# Editing a nanobody against a phage Holliday junction resolvase

The binder covers a helix, the strands beside it and nearby loops on a Holliday junction resolvase from Caudoviricetes. All structures and changes in binding described here are computed predictions, unconfirmed by measurement.

Target sequence: MFLICLDPSLNSYGYAIFDIRNKPKLLNYGHINNNHFETKDEGKKLIHLEMFLSTLRQNYFPHKVVKEEWVNQAGLSGYKLALVHGITNKVFAFSEVEELNNKSFKKDFTGNGSASKEDVENEVKKYSKRIWHKNKELNFLTDDASDSVGIGIHWLVQNEYLPKL

Starting nanobody: QVQLVESGGGLVQAGGSLRLSCAASGFTFRILATYWYRQAPGKEREWVAAIILGSGDARYADSVKGRFTISRDNAKNTVYLQMNSLKPEDTAVYYCNVLYDDEEYGLKWYWGQGTQVTVSA

Co-folded model of the target and the binder:
């Protein structure tokens, strides 16, 4: 079984993929940068994200999905985030999906419910030797990728695939 | 490294056909999907079609559905866009866009340089 870990965002959609059939292995992580299209049409950005997520769904099967819980917020940012979560839920409608509350995740994972992105990244790096099969340190070009990997590690610890470090 | 070569564009009369190619080399087993986009002068780039190489599943924009067909040739590591019943409004630069699994850096998008399609009345 694979674990697909998502940190939804319209412009920088975070992801991490673990193989959990044996010892957990981080296969892929990163973000999808949607600014390349140079359009403000959310519909076109959502088409791109839908195709990306569909590609993950089909290439990593069977799988479980763990994603950050949608937090309702006002204004244009809240509207855009709701669209992104809507398309994510649509793509994985027939998958087993677990949502994690951001504050609970941060508290349990780092010991601080108000942990910074850097705090999450530092905690993720403690697990590098256990989950990362490459001879390089994990490299996070965006905080969204460290959160996606962190969400995955947190789930693996809670489900007894990894010991808490 | 991944290298993309687009071809098959040109000038065609309305009602005619063209076949675009997007050939990839380098890391052919790790290409997960191929997308076609187009951009007319003064307009935003728009999605046209996509194929997921693992399953062969294909999707199309409403504006081209029934006229365009996306397909693949695994032996040549090439994705094709067959464009039939072409209209003047199909005139654009057509780009292929490849989702590639880079073992070191994760999933990445690579864009081709584009190929011009011009449909005359």
């Amino acid at each position: 079984m694979f674990l697909i870990c998502l940190d939804p965002s319209l412009n920088s959609y975070g992801y991490a993929i673990f193989d959990i059939r044996n010892k957990p292995k981080l296969l892929n992580y990163g973000h999808i940068n949607n600014n390349h299209f140079e359009t403000k049409d959310e519909g076109k950005k959502l088409i791109h994200l839908e195709m990306f997520l569909s590609t993950l769904r089909q290439n990593y099967f069977p799988h479980k999905v763990v994603k950050e819980e949608w937090v309702n917020q006002a204004g244009l940012s809240g509207y855009k985030l709701a669209l992104v979560h809507g398309i994510t839920n649509k793509v994985f409608a027939f998958s087993e999906v677990e949502e994690l509350n951001n504050k609970s995740f941060k508290k349990d994972f780092t010991g601080n419910g108000s942990a910074s992105k850097e705090d999450v990244e530092n905690e993720v790096k403690k697990y590098s030797k256990r989950i990362w099969h490459k001879n390089k340190e994990l490299n996070f070009l965006t905080d969204d990728a460290s959160d996606s990997v962190g969400i995955g590690i947190h789930w693996l610890v809670q489900n007894e695939y990894l010991p808490k470090l | 490294q991944v290298q993309l070569v687009e071809s098959g564009g040109g000038l065609v009369q309305a009602g005619g056909s063209l076949r675009l190619s997007c050939a990839a080399s380098g890391f052919t087993f790790r290409i997960l999907a191929t997308y076609w986009y187009r951009q007319a002068p003064g307009k935003e780039r728009e999605w046209v079609a996509a194929i997921i190489l693992g399953s062969g599943d294909a999707r199309y924009a409403d504006s081209v559905k029934g006229r365009f067909t996306i397909s693949r040739d695994n032996a040549k590591n090439t994705v094709y866009l067959q464009m039939n019943s072409l209209k003047p409004e199909d005139t654009a630069v057509y780009y292929c866009n490849v989702l590639y699994d880079d073992e070191e850096y994760g999933l990445k998008w690579y864009w081709g340089q584009g190929t011009q399609v011009t449909v005359s009345a």

Numbering runs sequentially along each chain, without an antibody scheme. The binder's CDR1 and CDR2 loops lie against the target helix from Ile47 to Asn59, while CDR3 also reaches target Tyr15 and Asn28 on the strands. Every edit is to the binder, and each candidate is compared with the parent sequence, the best design so far.

## Tyrosine 105 to threonine

Q: Is predicted binding impaired by this edit?

A: No, it is roughly preserved, and the parent sequence stays. In CDR3, Tyr105 only grazes target Lys136, so its ring may have little to contribute. The candidate cannot be placed confidently, leaving threonine's contacts unknown.

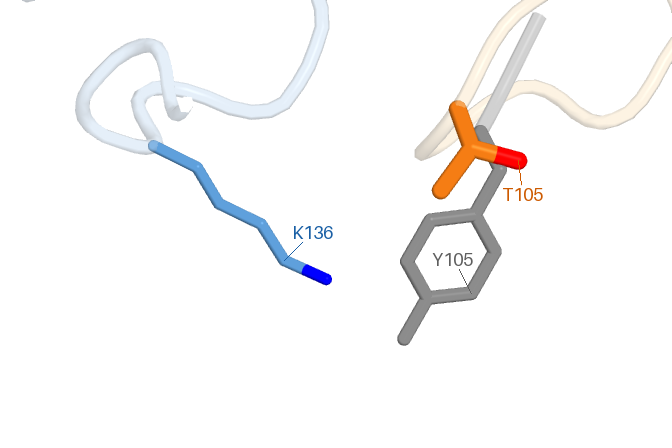
Tyrosine 105 to threonine near target Lys136, with the old side chain gray, the new one orange and target residues blue. Only one of the repeated predictions is pictured each time, with dashes for its possible hydrogen bonds; the text counts only contacts that most of the models share.

## Leucine 32 to serine

Q: Which is predicted to bind more tightly, this candidate or the parent sequence?

A: The parent sequence, which is kept. In CDR1, Leu32 rests against target Thr55 and Asn59. Small, polar serine probably cannot cover that stretch of helix, although the candidate's position is uncertain.

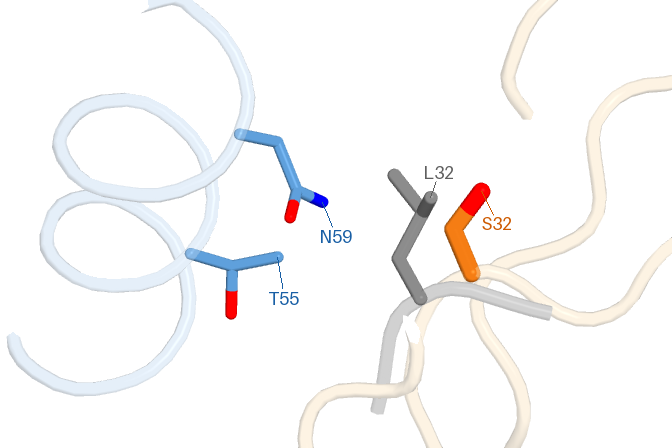
Leucine 32 to serine, with target Thr55 and Asn59.

## Isoleucine 52 to phenylalanine, arginine 59 to isoleucine, leucine 107 to tyrosine

Q: Do these edits improve predicted binding?

A: No, they worsen it and are dropped. In CDR2, Ile52 lies against target Ser54 and Gln58, and Arg59 forms a salt bridge with target Glu50. In CDR3, Leu107 contacts target Tyr15 and Phe52. Losing the charge or crowding in larger rings could hurt, but no reliable pose emerges to tell which.

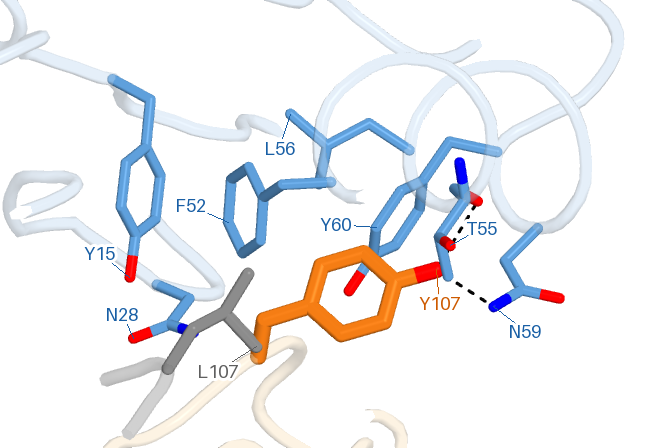
Leucine 107 to tyrosine, with target Tyr15, Phe52 and Leu56 among the residues drawn.

## Tyrosine 35 to lysine, glycine 106 to tyrosine

Q: Are these edits likely to strengthen binding?

A: No, they are predicted to weaken it and are discarded. Tyr35 in CDR1 touches target Met51 and hydrogen-bonds to its backbone, while Gly106 in CDR3 skims target Asn28. A ring may fit poorly where glycine sat, but the candidate's placement is doubtful and neither edit is isolated.

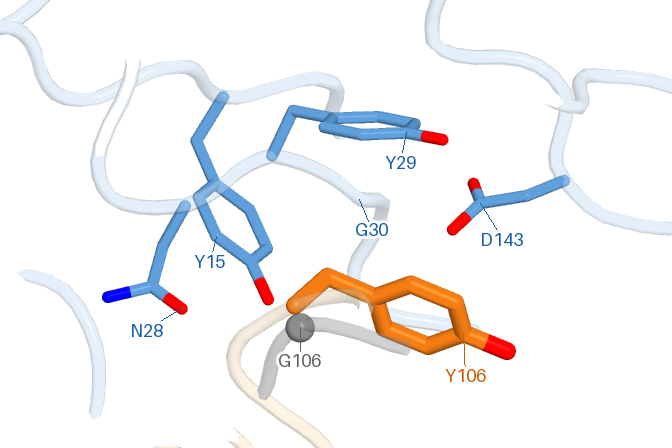
Glycine 106 to tyrosine, with target Tyr15, Asn28, Tyr29, Gly30 and Asp143.

## Arginine 59 to tyrosine, leucine 107 to valine

Q: Is predicted binding impaired by this pair?

A: Yes, so the parent sequence stays. Tyrosine cannot replace the salt bridge to target Glu50, and valine has less reach than leucine toward target Tyr15 and Phe52. Either could matter, though the new contacts cannot be modelled with confidence.

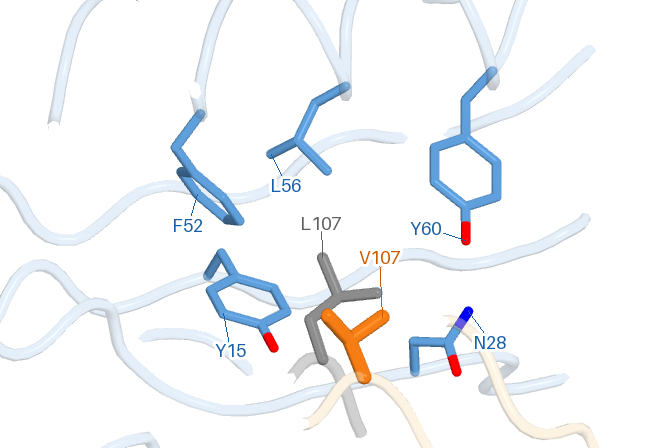
Leucine 107 to valine, with target Tyr15, Asn28, Phe52, Leu56 and Tyr60.

## Serine 55 to lysine, aspartate 101 to valine, glutamate 103 to serine

Q: Which is expected to bind more tightly, this candidate or the parent sequence?

A: The parent sequence, and it is retained. Ser55 in CDR2 hydrogen-bonds to target Gln58. In CDR3, Asp101 bonds to target Asn28, and the Glu103 backbone to target Lys134. Valine's side chain cannot hydrogen-bond, which is one possible cost, but the cause remains open without a dependable pose.

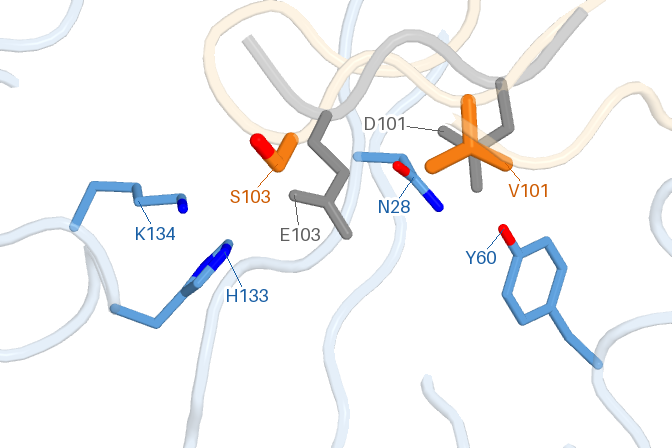
Glutamate 103 to serine and aspartate 101 to valine, with target Asn28, Tyr60, His133 and Lys134.

## Tyrosine 105 to proline

Q: Does this edit improve predicted binding?

A: Yes, greatly, and the candidate becomes the parent sequence. Where tyrosine brushed target Lys136, Pro105 settles against target Tyr29. Binder Asp101 gains a salt bridge to target Lys134, although binder Tyr35 and Glu103 lose hydrogen bonds. Proline restricts the backbone and stacks well on aromatic rings, so it may both shape and seat CDR3. Threonine's neutral result suggests that removing tyrosine is not enough.

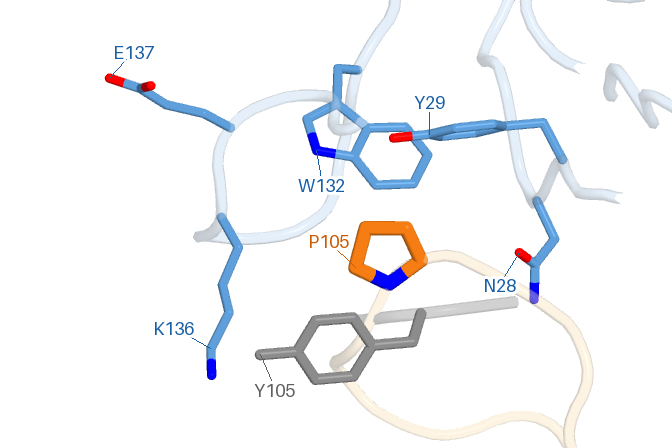
Tyrosine 105 to proline, with target Asn28, Tyr29, Trp132, Lys136 and Glu137.

## Glycine 54 to arginine, glutamate 104 to glycine, glycine 106 to proline

Q: Are these edits likely to strengthen binding?

A: Yes, the prediction improves, and all are carried forward. In CDR2, Arg54 hydrogen-bonds to the backbone of target Asn59, a residue that glycine's backbone bonded to. Gly104 gives up glutamate's salt bridge to target Lys136. Pro106 trades backbone bonds with target Asn28 and Tyr29 for light contact along that strand. These contacts do not explain the gain, though a second proline might stiffen CDR3 usefully.

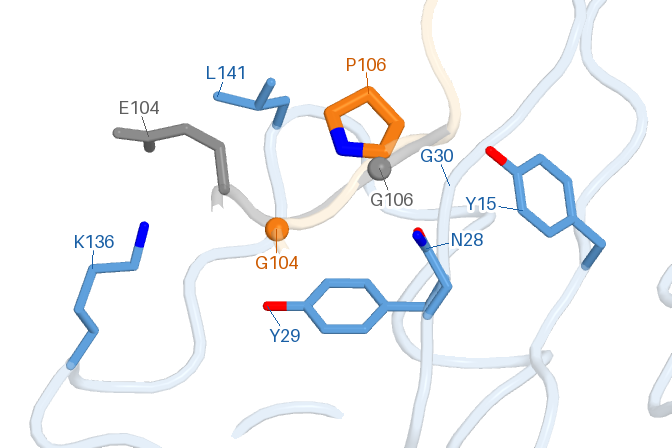
Glycine 106 to proline and glutamate 104 to glycine, with target Asn28, Tyr29 and Lys136 among the residues drawn.

## Leucine 32 to valine

Q: Is predicted binding impaired by this edit?

A: Yes, severely, and leucine stays. The candidate has no trustworthy pose. Valine is hydrophobic but shorter, so this result and serine's together suggest that contact with target Thr55 and Asn59 needs leucine's length and shape.

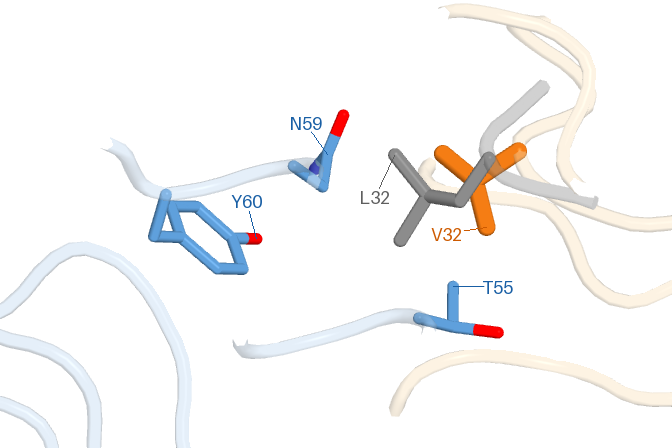
Leucine 32 to valine, with target Thr55, Asn59 and Tyr60.

## Glycine 104 to glutamate, proline 105 to isoleucine, leucine 107 to isoleucine

Q: Which is predicted to bind more tightly, this candidate or the parent sequence?

A: The parent sequence, by a wide margin, so it stays. Glu104 only skims target Lys134 and Lys136. Ile105 loses proline's packing against target Tyr29 and Trp132. Ile107 still touches target Tyr15 and Asn28, but loses the backbone bonds to them and contact with target Phe52. CDR3 seems less well seated, with no single edit isolated.

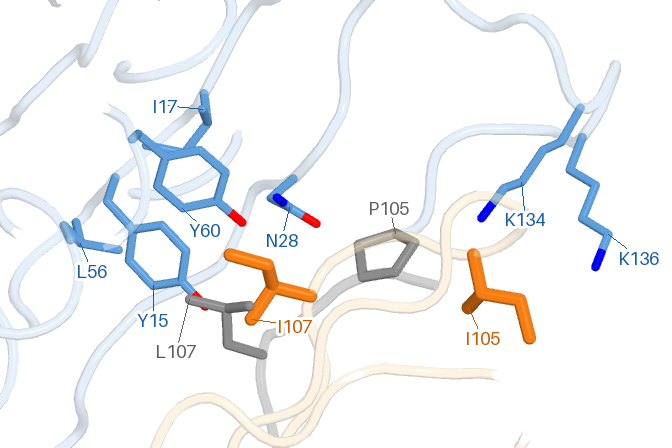
Leucine 107 and proline 105 each to isoleucine, with target Tyr15, Asn28 and Lys134 among the residues drawn.

## Glycine 104 to aspartate, proline 105 to glutamate

Q: Do these edits improve predicted binding?

A: No, they make it far worse and are dropped. The Asp104 backbone bonds to target His133, and Glu105 gains a hydrogen bond to target Asn28 and a salt bridge to target Lys134. These polar links apparently cannot offset losses that include proline's packing on target Tyr29 and Trp132.

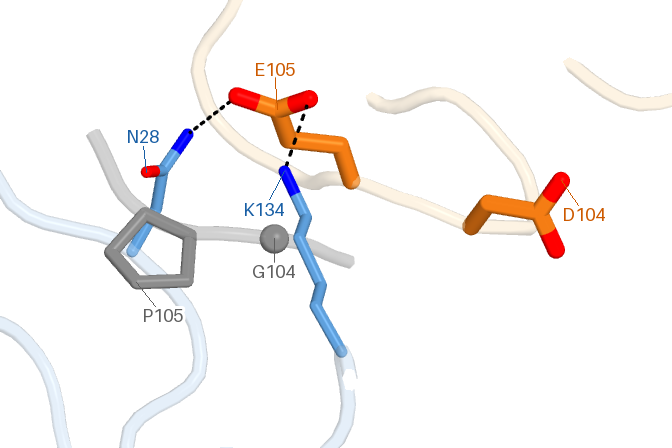
Proline 105 to glutamate and glycine 104 to aspartate near target Asn28 and Lys134, with the old binder overlaid on the new pose.

## Alanine 33 to leucine, glycine 104 to threonine

Q: Are these edits likely to strengthen binding?

A: Yes, stronger binding is predicted, and both join the parent sequence. In CDR1, Ala33 hardly reached target Thr55, whereas Leu33 meets the hydrophobic side chain of target Met51. Thr104, like glycine, makes only glancing contact. Binder Tyr35 also gains a hydrogen bond to target His48. Better coverage of the helix is plausible, but the edits are not tested separately.

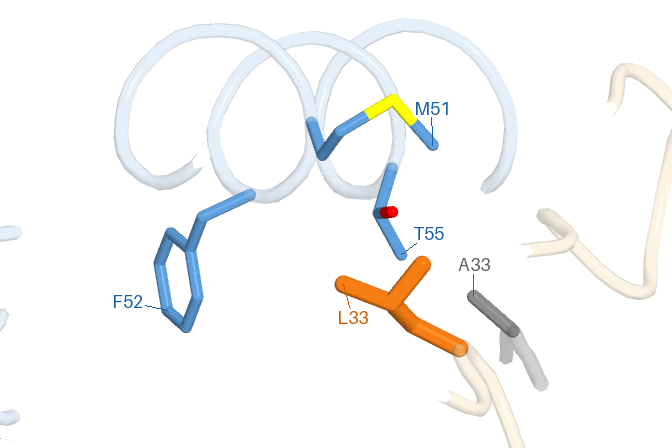
Alanine 33 to leucine, with target Met51, Phe52 and Thr55.

## Arginine 54 to asparagine, tryptophan 109 to tyrosine

Q: Is predicted binding impaired by this pair?

A: No, it is about the same, and the parent sequence stays. Asn54 loses arginine's packing on target Gln58 and Asn59 and its bond to the Gln58 backbone. In CDR3, Tyr109 keeps tryptophan's contacts with target His36, Phe37 and Phe52, but not His48. New hydrogen bonds from binder Tyr37 and Trp111 to these histidines may compensate.

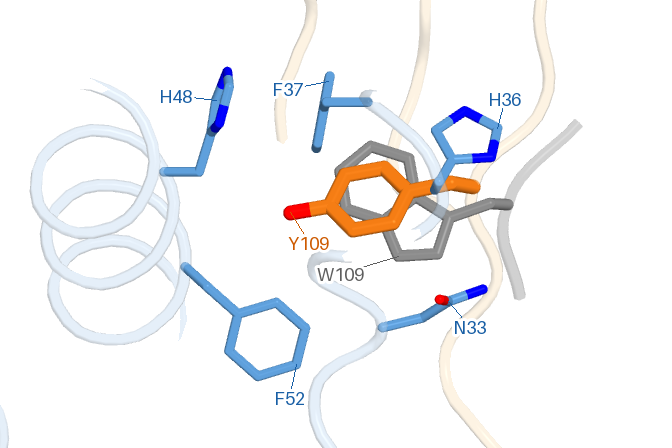
Tryptophan 109 to tyrosine, with target Asn33, His36, Phe37, His48 and Phe52.

## Leucine 99 to phenylalanine, proline 105 to arginine, proline 106 to glycine

Q: Which is expected to bind more tightly, this candidate or the parent sequence?

A: The parent sequence, by far, and it is kept. In CDR3, Phe99 adds target Tyr15 to leucine's contact with target Phe52. However, Arg105 finds no stable partner, Gly106 only grazes target Asn28, and the binder shifts. Removing both prolines may loosen the loop, though the bulkier Phe99 could also displace it.

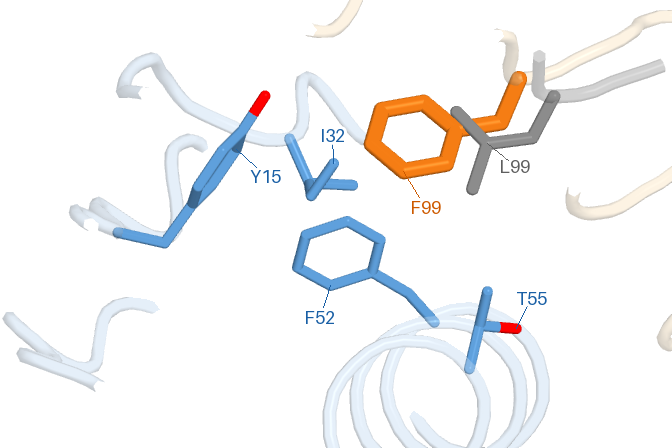
Leucine 99 to phenylalanine, with target Tyr15, Ile32, Phe52 and Thr55.

## Proline 105 to glutamate

Q: Does this edit alone improve predicted binding?

A: No, it worsens it, and proline stays. Glu105 forms a salt bridge with target Lys136 but gives up packing against target Asn28, Tyr29 and Trp132. With the edit isolated, proline's fit and rigidity appear to be worth more than this charge pair.

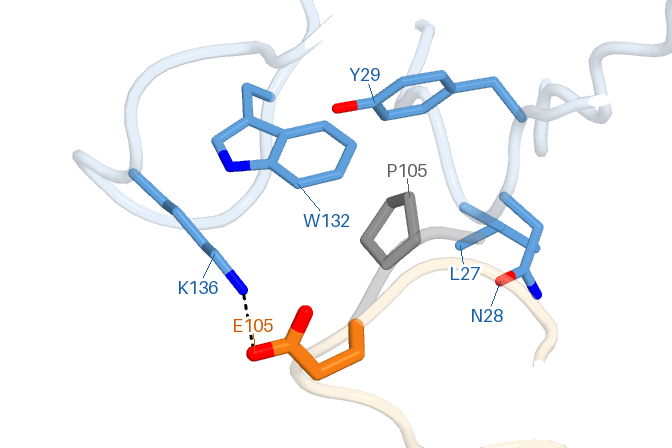
Proline 105 to glutamate, with target Leu27, Asn28, Tyr29, Trp132 and Lys136.

## Alanine 50 to tyrosine, arginine 54 to alanine, proline 106 to leucine

Q: Are these edits likely to strengthen binding?

A: No, they are predicted to weaken it sharply and are discarded. In CDR2, Tyr50 presses on target Met51, which alanine only brushed, while Ala54 loses arginine's hold on target Gln58. Leu106 lightly touches target Tyr29 and Gly30. Binder Leu32 loses target Thr55, and binder Leu107 its backbone bond to target Tyr15. Since asparagine was tolerated at 54, crowding at 50 or the lost proline seems more suspect.

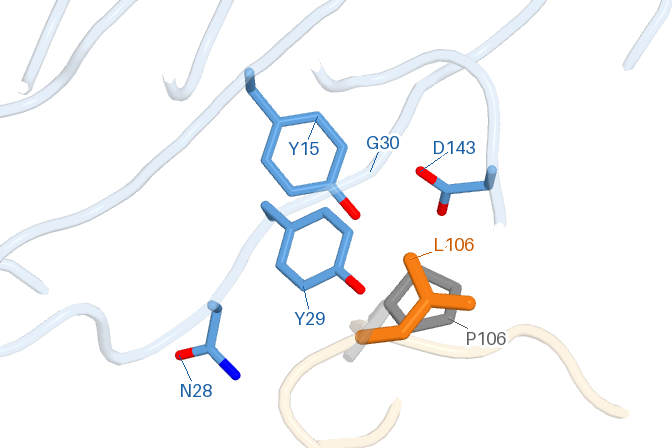
Proline 106 to leucine, with target Tyr15, Asn28, Tyr29, Gly30 and Asp143.

## Tyrosine 35 to arginine

Q: Is predicted binding impaired by this edit?

A: No, it is roughly preserved, and the parent sequence stays. Tyr35 lies against target Phe37 and His48 and hydrogen-bonds to the latter. Arg35 instead bonds to the backbone of target His36, apparently an even trade. Positive charge here is therefore no sure explanation for the earlier lysine candidate's result.

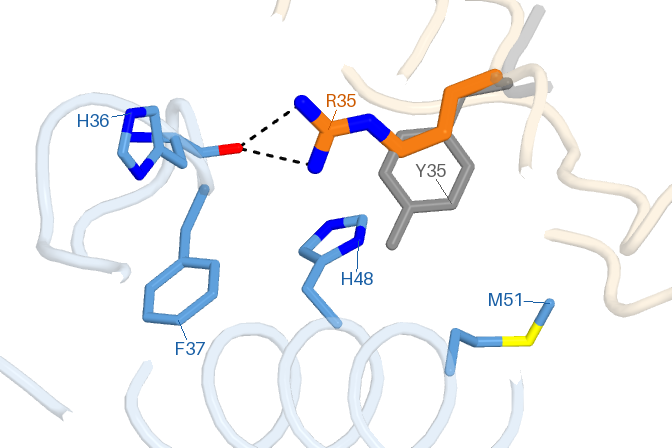
Tyrosine 35 to arginine, with target His36, Phe37, His48 and Met51.

## The final design

The best design is the candidate that introduced alanine 33 to leucine and glycine 104 to threonine. It also carries Arg54, Pro105 and Pro106. It is predicted to bind far better than the starting nanobody, with a confidently modelled interface.

Final sequence: QVQLVESGGGLVQAGGSLRLSCAASGFTFRILLTYWYRQAPGKEREWVAAIILRSGDARYADSVKGRFTISRDNAKNTVYLQMNSLKPEDTAVYYCNVLYDDETPPLKWYWGQGTQVTVSA

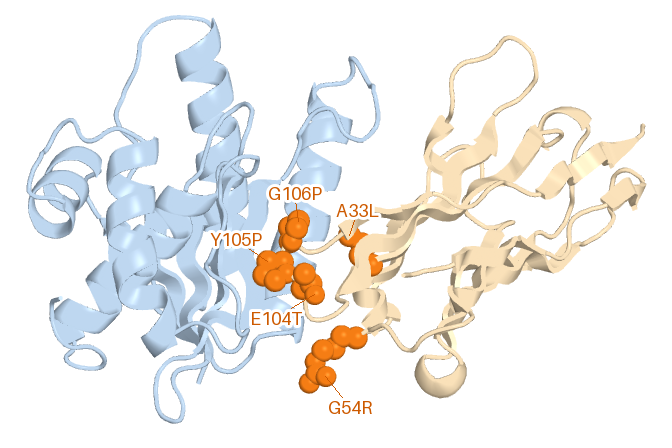
The final complex, with the target pale blue, the binder pale orange and side chains that differ from the start as orange spheres.

## What this target wants from a binder

The predictions most clearly favor proline at binder position 105, against target Asn28, Tyr29 and Trp132, and leucine at 32, against target Thr55. Single edits support both. Binder Leu33 on target Met51, Pro106 along the strand, and Leu107 on target Tyr15 and Asn28 are also favored, though only through combined edits.

In the final model, hydrophobic binder Leu99 and aromatic Trp109 cover target Phe52. Polar residues line the helix: binder Arg59 pairs with target Glu50, while binder Ser55 and Asp57 hydrogen-bond to target Gln58. There appears to be latitude for arginine at binder position 35, and for asparagine at 54 together with tyrosine at 109. Glycine and threonine at 104 each appear in improved candidates.

The predictions argue against shortening binder Leu32 or trading Pro105 for a salt bridge, and more tentatively against replacing Pro106, Leu107 or Arg59. Overall, they favor close packing on the helix and a restrained CDR3 against the strands.